# Single replacements in a minibinder against a Coprococcus SUKH-3 domain-containing protein

The target is a SUKH-3 domain-containing protein from Coprococcus.

Target sequence: MNANTKERLIDAGWSLERQIDVDEVIDTLNSRGFLLTDKNIFFLKQYGLLEFELENRNEIFKDIVHKNFNPLKAIGKNLYKESLEYLEDEYDIEGINTVIPIGENDNGNMLILCTGDNVFYGYTDGCLVKYGNTIEEMLDCVIGENIMPEYID

Starting binder: YTKEELIEALINYLIAAIRAVEGGDEEEADKYDKEVMEAIKSADLTEEEKIEGIEIAFAIRDYLKSGDEKLKEYIIKEIEEFRKMLKQ

Every structure and binding outcome here comes from prediction, and nothing has been measured.

1. The first mutant of the starting design, our initial reference, is I51Y. Binder Ile51, in helix 3, rests against target Met148. The calculation strongly disfavors the replacement. No reliable binding arrangement emerges, possibly because a bulky aromatic ring does not fit the space that isoleucine fills.

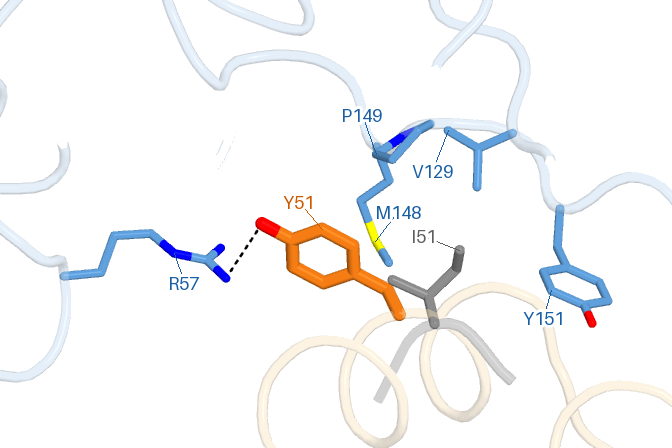
I51Y near target Val129, Met148, Pro149 and Tyr151, with the old side chain gray, the new one orange and target residues blue. Only one of the repeated predictions is pictured each time, with dashes for its possible hydrogen bonds; the text counts only contacts that most of the models share.

2. E48D shortens a helix 3 glutamate that only grazes target Met148. This mutant is predicted to bind more weakly than the reference. Its placement on the target is uncertain, and so slight an original contact does not explain the loss.

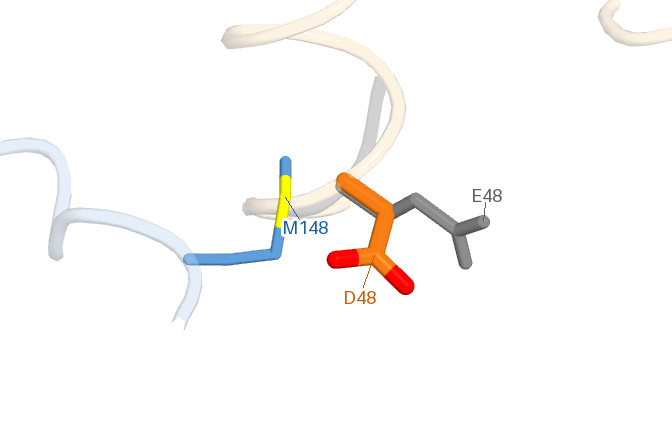
E48D beside target Met148.

3. R61K keeps the positive charge at a helix 3 position where arginine lies against target Asn109 and hydrogen-bonds to target Thr124. Predicted binding is much weaker. The complex is no longer modelled with confidence, suggesting that charge alone cannot stand in for arginine's flat, hydrogen-bonding guanidinium group.

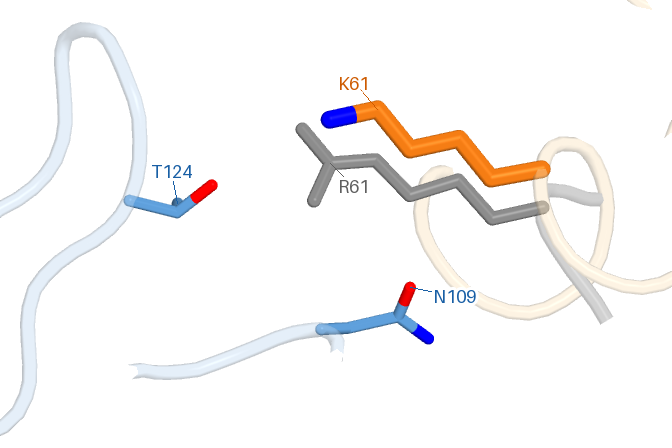
R61K with target Asn109 and Thr124.

4. K50Q puts a neutral amide in place of a helix 3 lysine that leans on target Tyr151. The mutant is heavily disfavored by the calculation, with no dependable docking. Lysine's long aliphatic stem may suit the ring better, and its charge may suit this acidic stretch of the target.

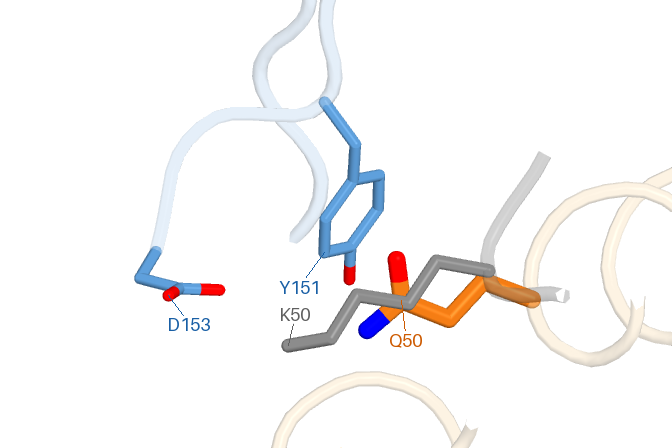
K50Q with target Tyr151 and Asp153.

5. In helix 4, Y74R replaces a tyrosine that hydrogen-bonds to target Asn58 and touches both it and target Phe61. Predicted binding is about the same, so the reference stays. Arg74 contacts target Ile60 and Phe61 and hydrogen-bonds to the Phe61 backbone. Binder Ala59 and Glu78 also gain contacts with this loop, while binder Lys70 loses its own, so the gains and losses may cancel.

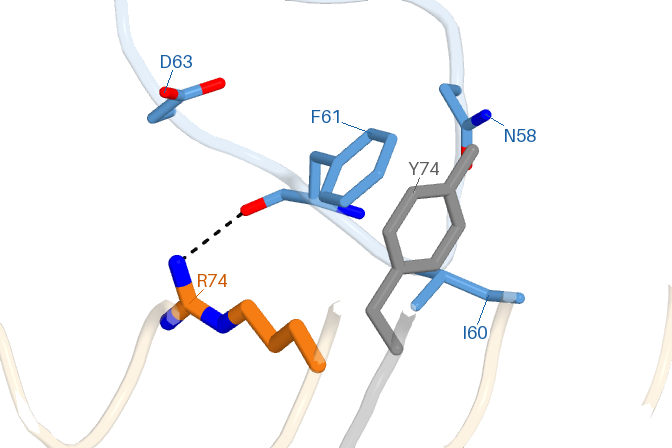
Y74R with target Asn58, Ile60, Phe61 and Asp63.

6. E47D shortens a helix 3 glutamate that hydrogen-bonds to the backbone of target Tyr151 but sits near the like charge of target Glu150. The calculation has no real preference, and Glu47 is retained. Asp47 only brushes Tyr151, so relief from repulsion may offset the lost hydrogen bond.

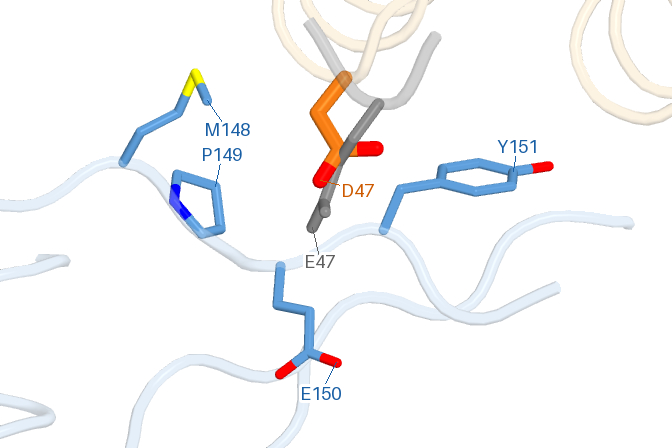
E47D with target Met148, Pro149, Glu150 and Tyr151.

7. R61Y puts an aromatic ring where binder Arg61 meets target Asn109 and Thr124. The mutant is predicted to bind far more weakly, and it cannot be placed reliably. Tyrosine is flat and can donate a hydrogen bond, but it probably cannot reproduce arginine's flexible reach and geometry.

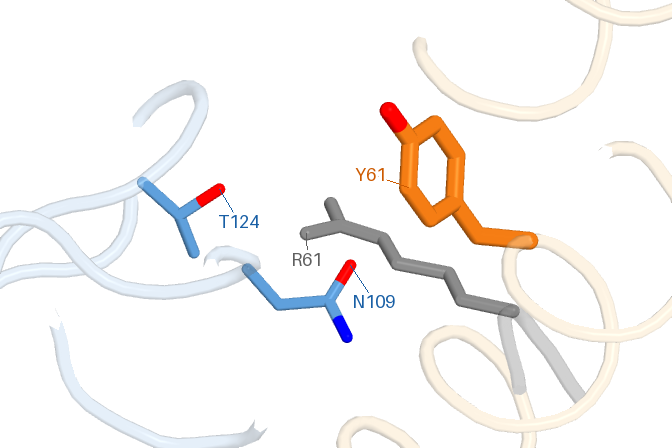
R61Y with target Asn109 and Thr124.

8. K41E reverses the charge of a helix 2 lysine in marginal contact with target Tyr151 and Asp153. It is strongly disfavored by the calculation. There is no trustworthy complex to inspect, but repulsion from Asp153 is a plausible cause, since charges interact without close packing.

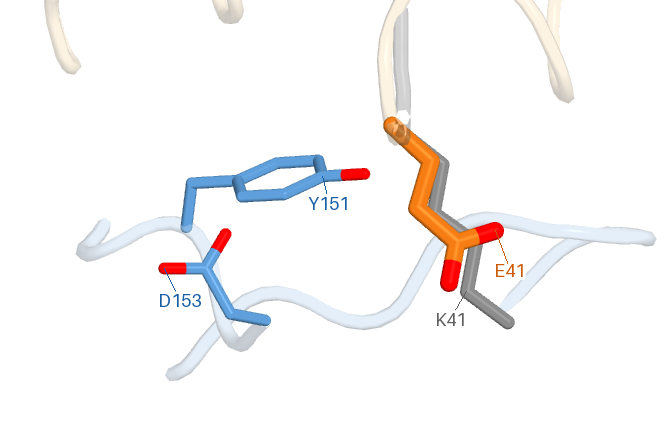
K41E with target Tyr151 and Asp153.

9. R61E reverses the charge of binder Arg61, the partner of target Asn109 and Thr124. Predicted binding falls sharply, and the docking becomes uncertain. Glutamate's carboxylate cannot donate hydrogen bonds. Together with the lysine and tyrosine mutants, this points to a need for arginine's particular shape and donor groups.

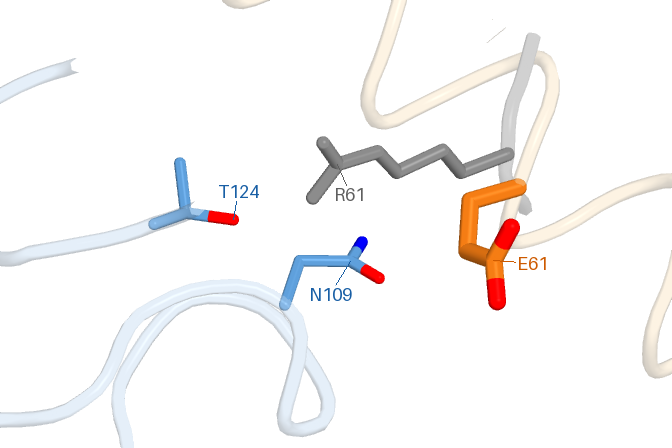
R61E with target Asn109 and Thr124.

10. L71I changes the branching of a helix 4 leucine that sits against target Phe61. The prediction is essentially unchanged, and the reference keeps leucine. Ile71 still reaches the ring, which probably explains the tolerance. Binder Lys65 gains a hydrogen bond to target Asn109 without evident net benefit.

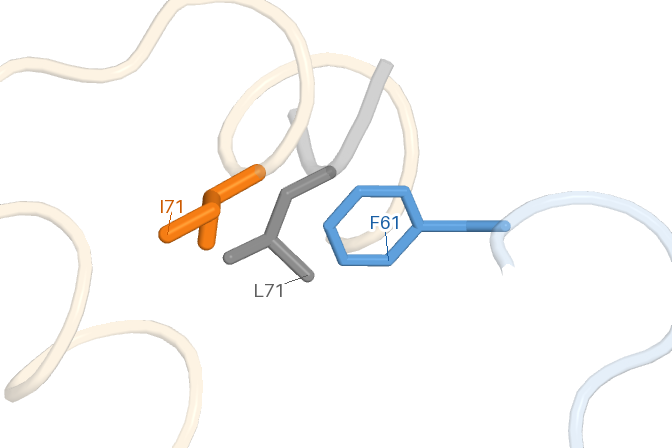
L71I beside target Phe61.

11. M37L replaces a helix 2 methionine that skims target Asp125, Gly126 and Cys127. The calculation favors this mutant, which becomes the reference. Leu37 lightly touches target Thr124 and Asp125, and binder Glu47 no longer has its charge close to target Glu150. That repulsion also disappears in mutants 5 and 6 without a gain, so the contacts offer no clear explanation.

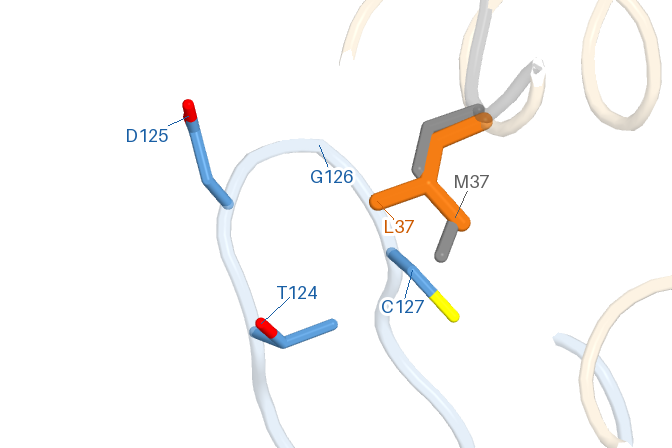
M37L with target Thr124, Asp125, Gly126 and Cys127.

12. With M37L in place, L71V shortens the binder leucine that contacts target Phe61. The mutant is predicted to bind more weakly and is dropped. Val71 makes no lasting contact with the target, presumably because it is too short. That loss seems to outweigh the removal of a like-charge approach between binder Asp62 and target Asp63.

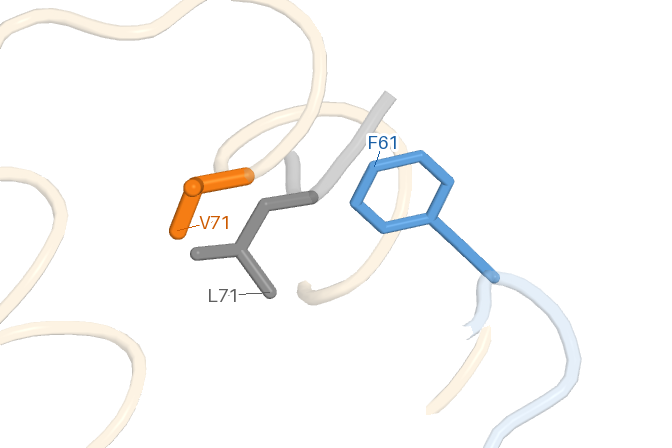
L71V beside target Phe61.

13. R61Y is now made on the M37L reference, where binder Arg61 lies along target Asn109 and hydrogen-bonds to its backbone and to target Thr124. The calculation again strongly disfavors tyrosine. No convincing complex results, consistent with this polar site depending on arginine in both backgrounds.

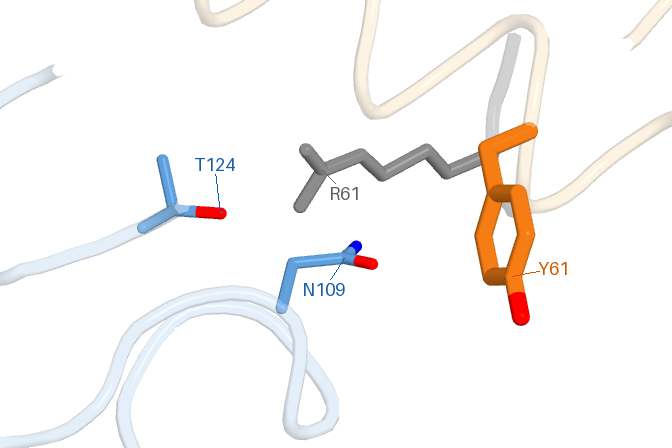
R61Y shown with target Asn109 and Thr124.

14. L71R swaps the binder leucine against target Phe61 for a long, positively charged side chain. This mutant is predicted to bind much more tightly, and the reference now carries M37L and L71R. Arg71 forms a salt bridge with target Asp63, and binder Lys65 gains a hydrogen bond to target Asn109. Since that hydrogen bond also appears with L71I, to no advantage, the salt bridge is the likelier cause.

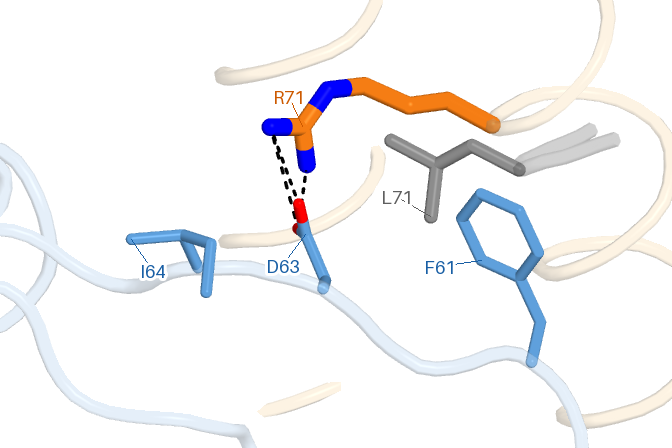
L71R with target Phe61, Asp63 and Ile64.

15. F58W enlarges a helix 3 phenylalanine nestled among target Asp106, Asn109, Met110 and Thr124. Binding is predicted to be far weaker than for the reference. The mutant has no well-defined position on the target, perhaps because the indole is too large for a site that fits a phenyl ring.

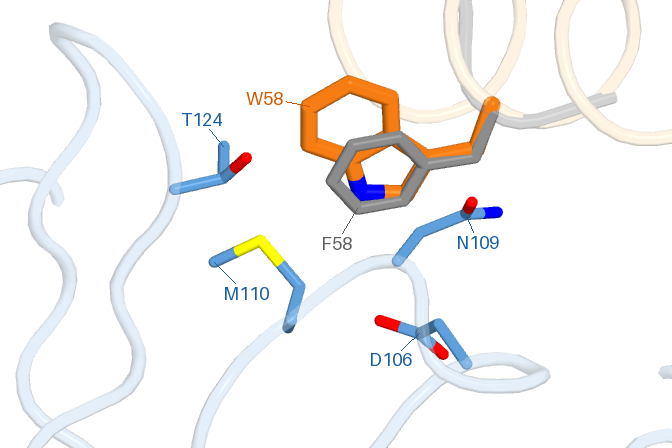
F58W with target Asp106, Asn109, Met110 and Thr124.

16. I51V trims one carbon from the binder isoleucine that contacts target Met148. The calculation disfavors it by a wide margin and gives no reliable complex. With both the larger tyrosine and the smaller valine faring poorly, this position appears to need a close hydrophobic fit.

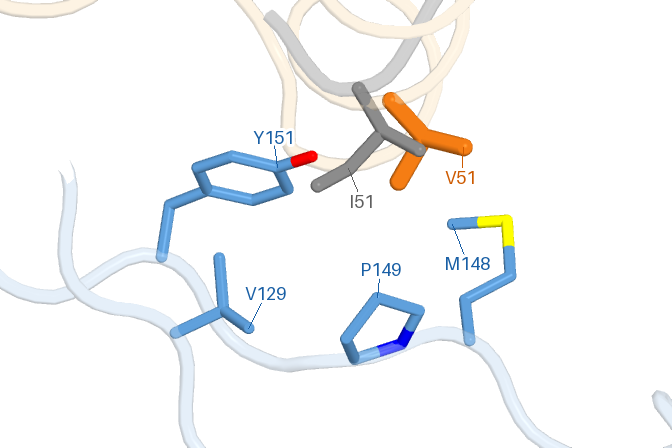
I51V with target Val129, Met148, Pro149 and Tyr151.

17. E55K reverses the charge of a helix 3 glutamate that has no persistent contact with the target. The mutant is predicted to bind more tightly and becomes the reference. Lys55 has no regular partner either, so direct contacts do not explain the gain. A better long-range charge match to the acidic target surface is one possibility.

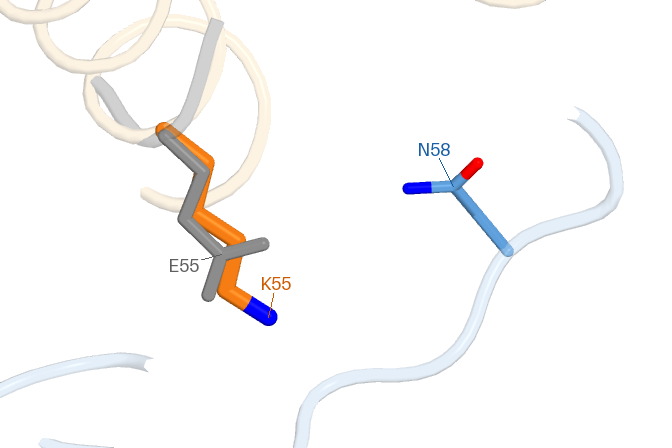
E55K near target Asn58.

The best design overall carries M37L, E55K and L71R. It is strongly favored over the start by the calculation, and its interface is predicted with confidence.

Final binder: YTKEELIEALINYLIAAIRAVEGGDEEEADKYDKEVLEAIKSADLTEEEKIEGIKIAFAIRDYLKSGDEKRKEYIIKEIEEFRKMLKQ

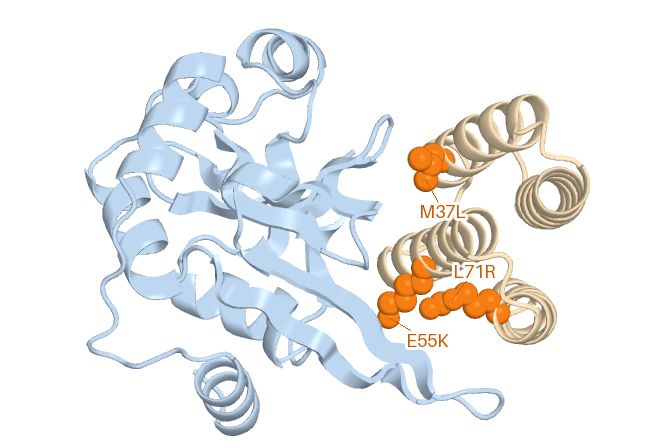
The final complex, with the target pale blue, the binder pale orange and the side chains that differ from the start as orange spheres.

The predictions favor a binder whose helix 3 carries closely fitted hydrophobic side chains beside a cluster of hydrogen bonds. Binder Ile51 meets target Met148 and Pro149, and binder Phe58 sits among target Asp106, Asn109, Met110 and Thr124. Binder Arg61 bonds to target Asn109 and Thr124, and is preferred to lysine, tyrosine and glutamate. In the model, binder Ile40 and Ile54 also cover target Tyr151, while binder Asp62 and Lys65 bond to the target's Asn109 region, although no mutant tests these positions.

Around this core, the predictions favor positive charge facing the target's acidic residues. Binder Lys50 lies on target Tyr151 and pairs with Asp153, while binder Arg71 touches target Phe61 and pairs with Asp63. Lysine is also preferred to glutamate at binder positions 41 and 55, and leucine to methionine at 37. Added charge does not help everywhere: position 74 does about equally well with tyrosine or arginine. On the computed evidence, the binder changes to avoid are resizing Ile51, enlarging Phe58, replacing Arg61, shortening residue 48 or 71, and giving up the lysines at 41 and 50.